Mutations in a nanobody designed against a Streptomyces integrase

The starting design, a 122-residue nanobody, had no well-defined position on its target, a Streptomyces integrase sequence that may represent a single domain. All structures and binding outcomes described here were computed, not measured. Residues are numbered sequentially along each chain, without an antibody numbering scheme. Every mutation was in the binder, and the starting design served as the first lead.

Target sequence: MRFHPFPDDLVTAQRSWTATYEELAHPHATSTTLLRRRLLRLSVQLHFHPYWAHPRPAAGRAELRQLVREQRASRGRTA

Starting design: QVQLQESGGGLVQAGGSLRLSCAASGRTFSTLDIGWFRQAPGKEREFVAAVLRDLNGKYNADSVKGRFTISRDNAKNTVSLQMNSLKPEDTAVYYCAAVDDDEGSGFSYLYWGQGTQVTVSS

Structure prediction before any mutation:
């Protein structure tokens, strides 16, 4: 298991954001108003999370997105 | 580095209005996501409203929907929170927050202002 410095709630929020973004991108997406509202709420949670207030965070937003992307790809291969 | 200064707090009667302002300096204002949070005594800091870089990104907490309006003025480098129909439960210290997404470093940095007290009397 790869170590990361991110709090669990931040990883969960990023995972949910990514899943919501992908659902909205599907050609026949339904409930797009609800998905856009959810995406905005998750964006606020991600952007204003207390983790980013640290003077020298161990990892940045790009690393968080990459971590979640890797987790989704691994889960998809085994599911 | 980003510096934030809130203003416009004070004492107001229930049903009244106040307009808070958040002035930002240190970075190009248009690249910031800016939001308002509040903290009442004995409670956790809670989200109130935010305006993201993209105008499509305005979002209000359910508790203030329809009463508070966030707006951005890029010419003045300020974000304002218009608070109407104020209730005693809106009493709190209101904080401005900014997220600076530094593309060069790959980090997003979160900055807070010092806070401004809003007190709503019945």
């Amino acid at each position: 298991m790869r170590f990361h410095p991110f709090p669990d709630d931040l990883v969960t929020a990023q995972r949910s954001w990514t899943a919501t973004y992908e659902e909205l991108a599907h050609p026949h997406a339904t409930s797009t108003t609800l998905l856009r509202r959810r995406l905005l709420r998750l964006s606020v949670q991600l952007h204003f999370h207390p983790y980013w207030a640290h003077p020298r965070p161990a990892a940045g937003r790009a690393e968080l997105r990459q971590l979640v992307r890797e987790q989704r790809a691994s889960r998809g291969r085994t599911a | 580095q980003v510096q934030l200064q809130e203003s416009g707090g004070g004492l107001v009667q229930a049903g009244g209005s106040l307009r808070l302002s958040c002035a930002a300096s240190g970075r190009t204002f248009s690249t910031l996501d800016i939001g308002w949070f509040r903290q009442a005594p004995g409670k956790e800091r809670e989200f109130v409203a935010a305006v993201l870089r993209d105008l499509n990104g305005k979002y209000n907490a359910d508790s203030v929907k329809g009463r508070f309006t966030i707006s951005r003025d890029n010419a003045k480098n300020t974000v304002s929170l218009q608070m109407n129909s104020l209730k005693p439960e809106d009493t709190a210290v209101y904080y401005c927050a900014a997220v600076d997404d530094d593309e060069g470093s790959g980090f997003s940095y979160l900055y807070w202002g010092q806070g401004t007290q809003v007190t709503v009397s019945s």

The binder with leucine 52 changed to proline, in CDR2, was predicted to underperform the starting design. Neither could be placed reliably on the target, so contacts offered no explanation.

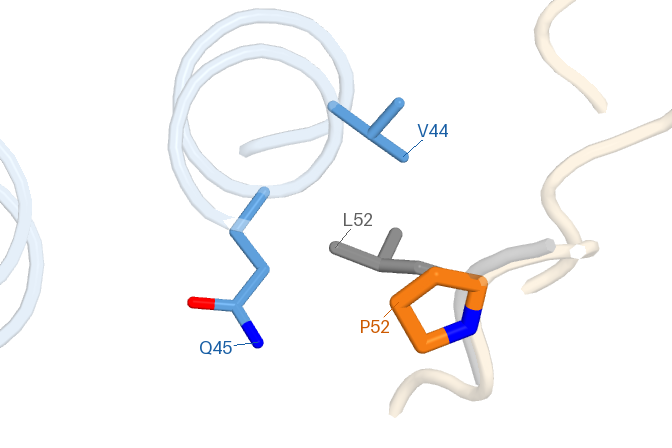
Leucine 52 to proline near target Val44 and Gln45, with the earlier binder overlaid on the new pose (old side chain gray, new orange, target blue). Each close-up shows one of several predicted models, with close polar atoms joined by dashes; a bond that most other predictions lack is treated as absent in the text.

The binder bearing valine 99 to threonine and leucine 110 to aspartate was predicted to engage the target less tightly than the current lead. Both mutations made CDR3 more polar, but the binding mode remained unresolved and the cause unclear.

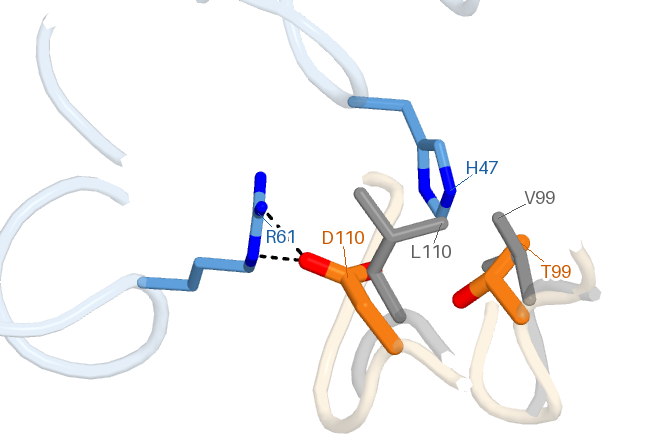
Valine 99 to threonine and leucine 110 to aspartate near target His47 and Arg61, with the earlier binder overlaid.

The predicted effect of aspartate 33 to serine, in CDR1, was favorable. A defined pose emerged, with Ser33 lightly contacting target His47 and Phe48. A small, neutral side chain was probably easier to bury beside these rings than a carboxylate. This design became the current lead.

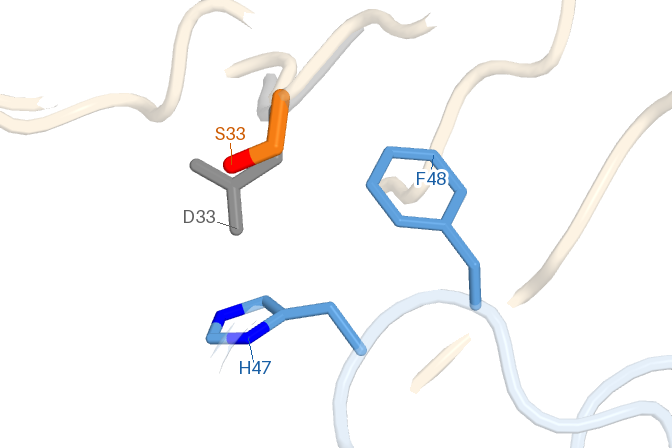
Aspartate 33 to serine, with target His47 and Phe48.

The binder with leucine 52 to aspartate, glycine 57 to serine and phenylalanine 107 to glycine was predicted to fall far short of the current lead. Leu52 had grazed target Leu40, Ser43 and Phe48, Gly57 had grazed Leu40, and Phe107 had rested on target Ala59 and Gly60. The pose became uncertain, possibly because a charge now faced a largely nonpolar surface, although the mutations could not be separated.

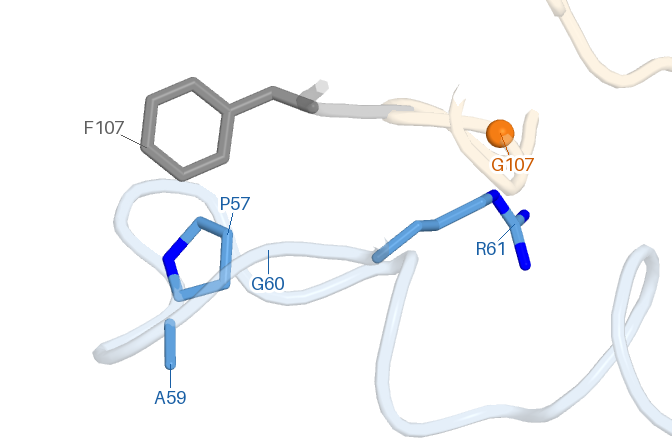
Phenylalanine 107 to glycine, overlaid on the earlier pose, with target Pro57, Ala59, Gly60 and Arg61.

The binder bearing glycine 35 to aspartate was expected to engage the target far less tightly than the current lead. Gly35 had just reached target Phe48, and the mutant had no reliable pose. The absence of a side chain probably left room for that ring.

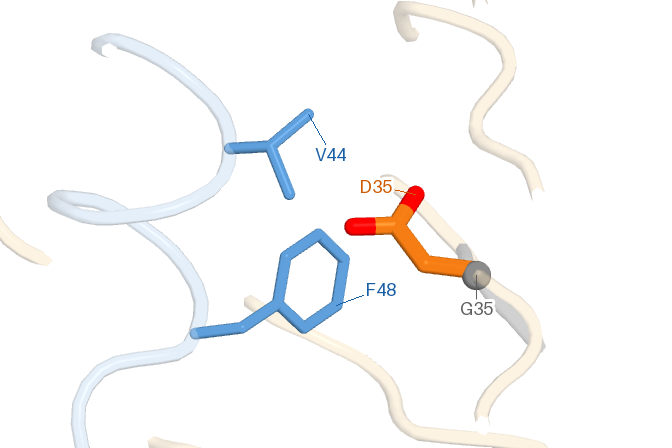
Glycine 35 to aspartate, overlaid on the earlier pose, with target Val44 and Phe48.

The combined effect of serine 33 to isoleucine, tyrosine 109 to aspartate and leucine 110 to isoleucine was predicted to be unfavorable. Ser33 and Tyr109 had made only light contacts, whereas Leu110 had packed against target Phe48, Trp52 and Ala53 and formed a backbone hydrogen bond with Trp52. No clear pose remained. Branching near the backbone at 33 or 110 may have spoiled the fit, as may the new charge.

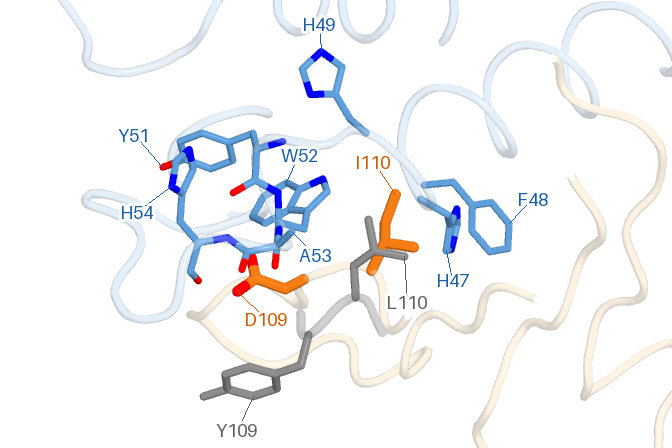
Leucine 110 to isoleucine and tyrosine 109 to aspartate, overlaid on the earlier pose, with target residues including Phe48, Trp52 and Ala53.

The binder with tyrosine 59 changed to arginine was predicted to underperform the current lead. Tyr59 had lain against target Arg37, Leu40 and Arg41, and the mutant could not be placed with confidence. An aromatic ring can pack along arginine side chains, whereas another arginine would likely be repelled.

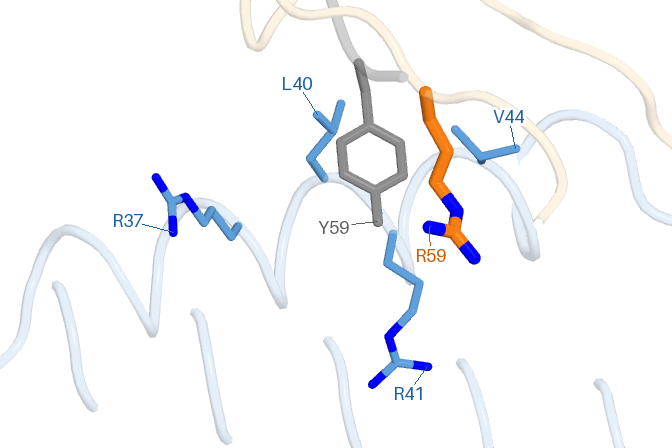
Tyrosine 59 to arginine, with target Arg37, Leu40, Arg41 and Val44.

The binder bearing alanine 50 to leucine and alanine 97 to aspartate was expected to engage the target far less tightly than the current lead. Ala50 had skimmed target Val44 and Phe48, and Ala97 had packed against Phe48. The loss of a defined pose suggested that the space around this ring tolerated added bulk or charge poorly.

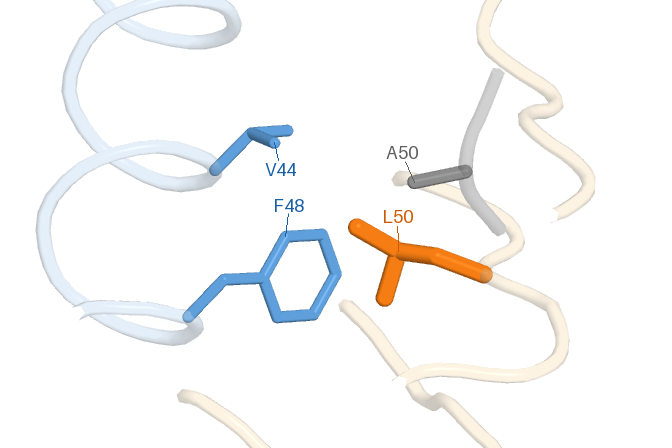
Alanine 50 to leucine, with target Val44 and Phe48.

The predicted effect of alanine 97 to tryptophan, glycine 106 to tyrosine and serine 108 to tryptophan was strongly unfavorable. Besides the contact of Ala97 with target Phe48, the lead had hydrogen bonds from the Gly106 backbone and Ser108 to target Arg61, and Ser108 packed against target Trp52. The mutant had no settled pose, perhaps because the large rings together crowded the interface.

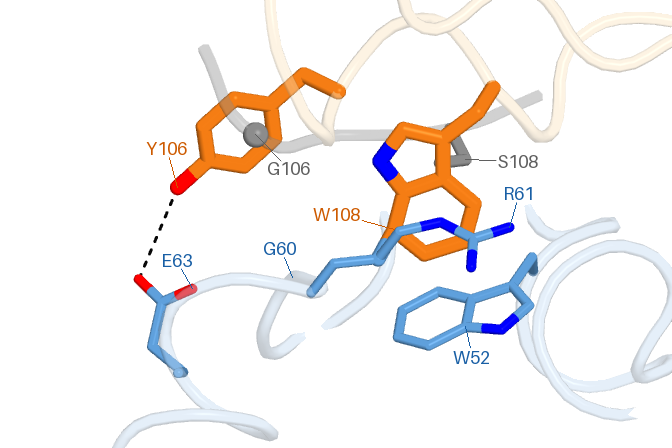
Serine 108 to tryptophan and glycine 106 to tyrosine, with target Trp52, Gly60, Arg61 and Glu63.

The binder with asparagine 56 to aspartate and valine 99 to tyrosine was predicted to outbind the current lead by a wide margin. Residue 56 made no persistent contact in either form. Val99 had packed against target His47 and Phe48, while Tyr99 spanned His47 and Trp52 and hydrogen-bonded to target Arg61. Binder Ser33 gained a hydrogen bond to His47 and Leu52 settled against target Leu40, although the Asp101 salt bridge and Gly106 hydrogen bond to Arg61 were lost. The tyrosine's reach was a plausible cause, but Asp56 may also have suited the arginine-rich target. Both mutations were carried into the new lead.

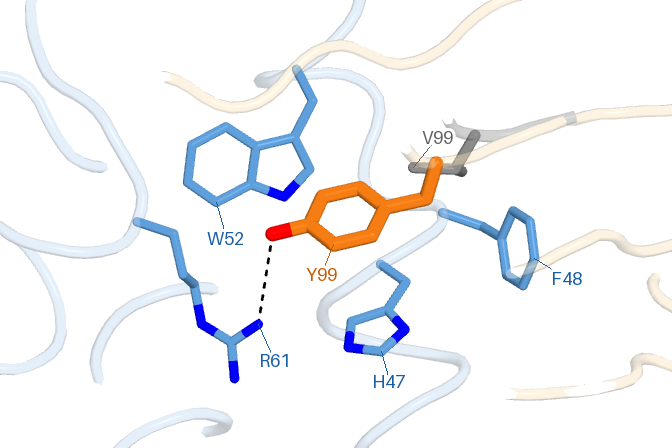
Valine 99 to tyrosine, with target His47, Phe48, Trp52 and Arg61.

The binder bearing leucine 55 to glutamine and tyrosine 99 to serine was predicted to engage the target far less tightly than the current lead. Leu55 had packed against target Arg36, Leu39 and Leu40, whereas Gln55 only brushed Leu40 and Ser43. Ser99 contacted target His47 and Phe48 and hydrogen-bonded to the His47 backbone, but no longer reached Trp52 or Arg61. Reduced nonpolar packing at either site could account for the decline.

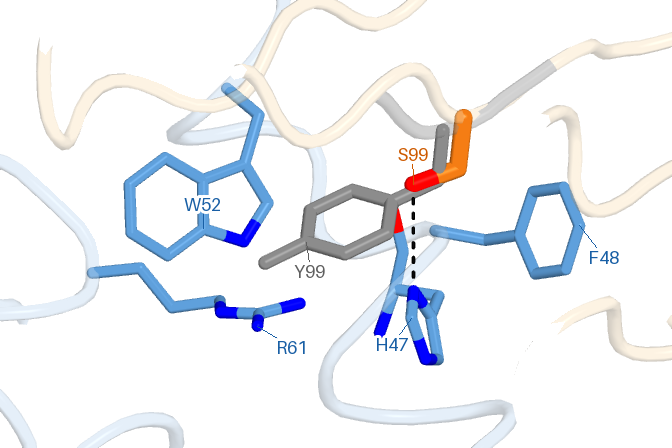
Tyrosine 99 to serine, with target His47, Phe48, Trp52 and Arg61.

The computed effect of isoleucine 34 to phenylalanine and aspartate 101 to serine was unfavorable. Residue 34 only grazed target Phe48 in either form. Asp101 had lain against target Arg61 and formed a salt bridge with Arg65, and Ser101 kept neither contact, suggesting that the negative charge mattered. Binder Asp54 also lost its hydrogen bonds to target Trp17 and Ser43.

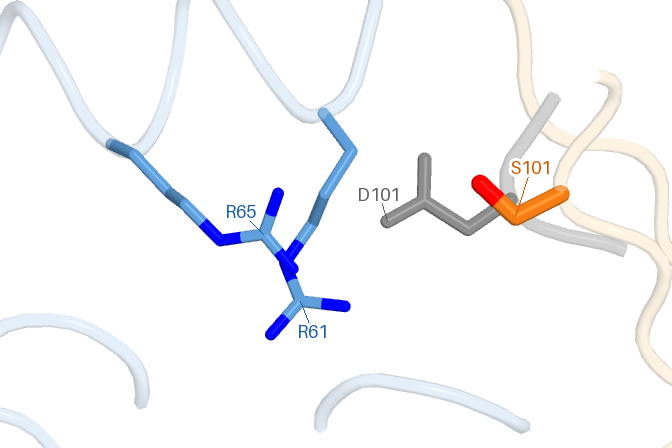
Aspartate 101 to serine, with target Arg61 and Arg65.

The binder with leucine 52 to valine and serine 108 to arginine was predicted to roughly match the current lead, which was retained. The shorter Val52 kept target Leu40 and Ser43 but lost Val44. Arg108 left target Trp52 for Ala53 and Pro55, hydrogen-bonding to the Ala53 backbone. New backbone hydrogen bonds from CDR3 may have offset the contacts lost by binder Asp54 and Leu55.

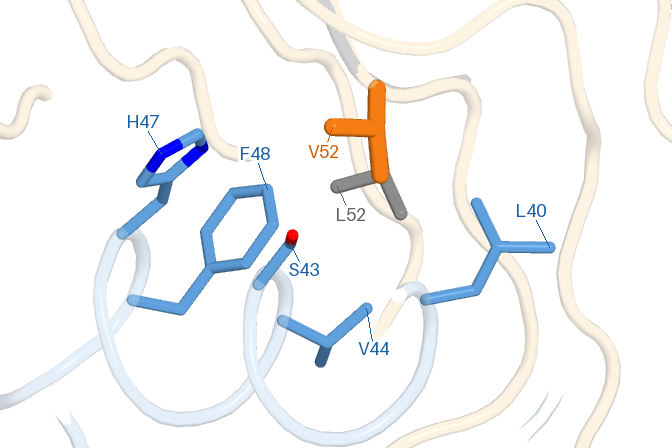
Leucine 52 to valine, with target Leu40, Ser43, Val44, His47 and Phe48.

The binder bearing phenylalanine 107 to leucine and tyrosine 109 to isoleucine was expected to engage the target far less tightly than the current lead. Leu107 kept target Pro57 but lost Ala59, and Ile109, like the tyrosine, made only glancing contact around Trp52. These small changes hardly explained the drop, although binder Ser33, Ala50 and Asp54 also lost contacts, hinting at a wider shift.

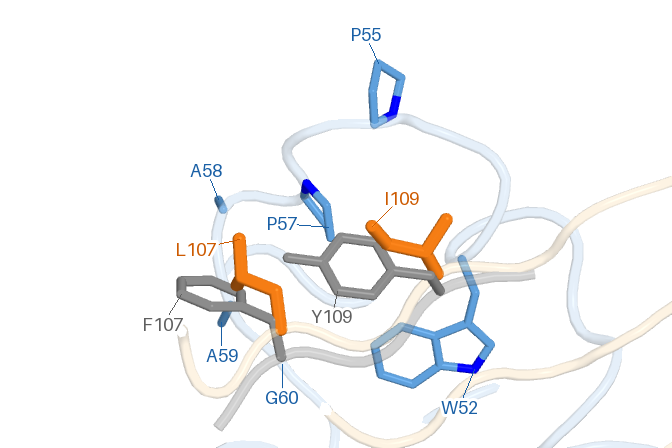
Phenylalanine 107 to leucine and tyrosine 109 to isoleucine, with target residues including Trp52, Pro55, Pro57 and Ala59.

The predicted effect of alanine 98 to glycine was essentially neutral, and the lead was unchanged. Ala98 had made marginal contact with target Phe48 and Gly98 made none that persisted, so the methyl group apparently contributed little.

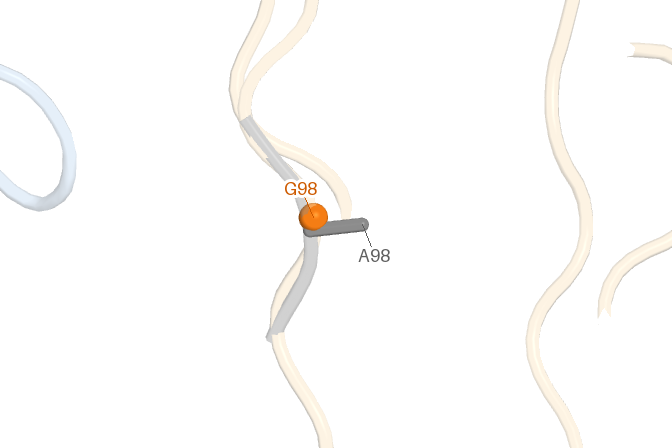
Alanine 98 to glycine, with no target residue close enough to be drawn.

The binder with glycine 35 to asparagine and arginine 53 to glycine was predicted to underperform the current lead by a wide margin. Gly35 had bordered target Phe48 and Arg53 had packed against target His47, and the mutant had no dependable pose. As with aspartate, a side chain at 35 may have crowded Phe48, although removing Arg53 could also have contributed.

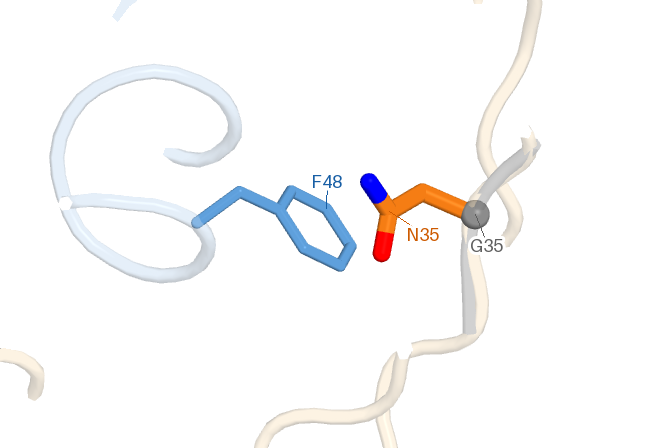
Glycine 35 to asparagine, overlaid on the earlier pose, with target Phe48.

The binder bearing lysine 58 to threonine, phenylalanine 107 to arginine and tyrosine 109 to lysine was predicted to engage the target more tightly than the current lead. Residue 58 stayed in light contact with target Leu40. Arg107 gave up packing against target Pro57 and Ala59 and only brushed Arg56 and Pro57. Lys109 replaced a glancing contact at target Trp52 with hydrogen bonds to the backbone of Ala53 and His54, while binder Leu110 lost Ala53. The new bonds may have outweighed the lost packing, but no mutation was isolated. All three were kept.

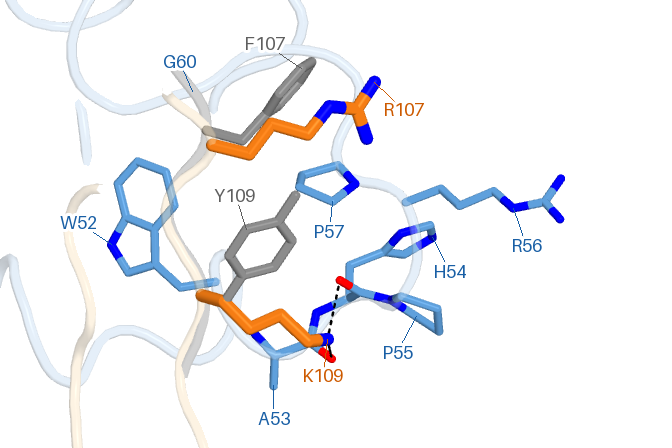
Phenylalanine 107 to arginine and tyrosine 109 to lysine, with target residues including Ala53, His54, Arg56 and Pro57.

This design was the best overall, with predicted binding far better than at the start and an interface modelled with moderate confidence. It carried Ser33, Asp56, Thr58, Tyr99, Arg107 and Lys109.

Final design: QVQLQESGGGLVQAGGSLRLSCAASGRTFSTLSIGWFRQAPGKEREFVAAVLRDLDGTYNADSVKGRFTISRDNAKNTVSLQMNSLKPEDTAVYYCAAYDDDEGSGRSKLYWGQGTQVTVSS

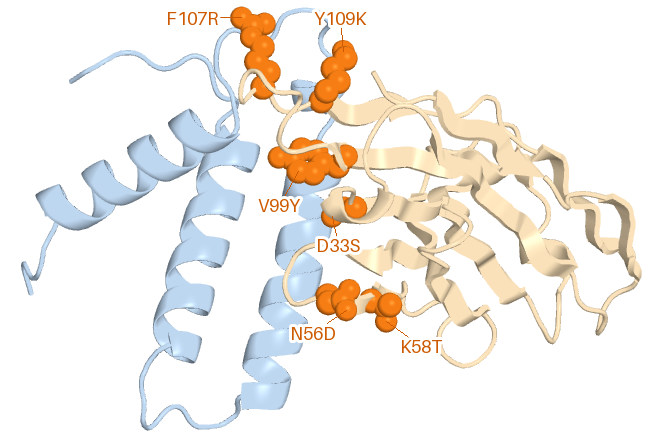
The final complex, with the target pale blue, the binder pale orange and side chains that differ from the start as orange spheres.

The predictions favored a binder that enclosed target Phe48 with small residues (Gly35, Ala50 and Ala97) alongside Phe37 and Leu110. Target His47 and Trp52 suited a small, neutral hydrogen-bonding residue at binder position 33 and a tyrosine at 99. The target helix from Arg36 to Val44 favored nonpolar packing by binder Phe47, Leu52, Leu55 and Tyr59. At the margins, binder Asp54 hydrogen-bonded to target Trp17, Ser43 and His47, Asp101 paired with target Arg65, and Lys109 bonded to the backbone of target Ala53 and His54. The predictions argued against bulk or charge around Phe48, polar replacements for the packing leucines, and positive charge facing target Arg37 and Arg41, where binder Lys65 still lay close to Arg37. The cases of Gly35, Ser33 and Tyr59 rested on single mutations, while most other preferences were inferred from combined mutations or modelled contacts.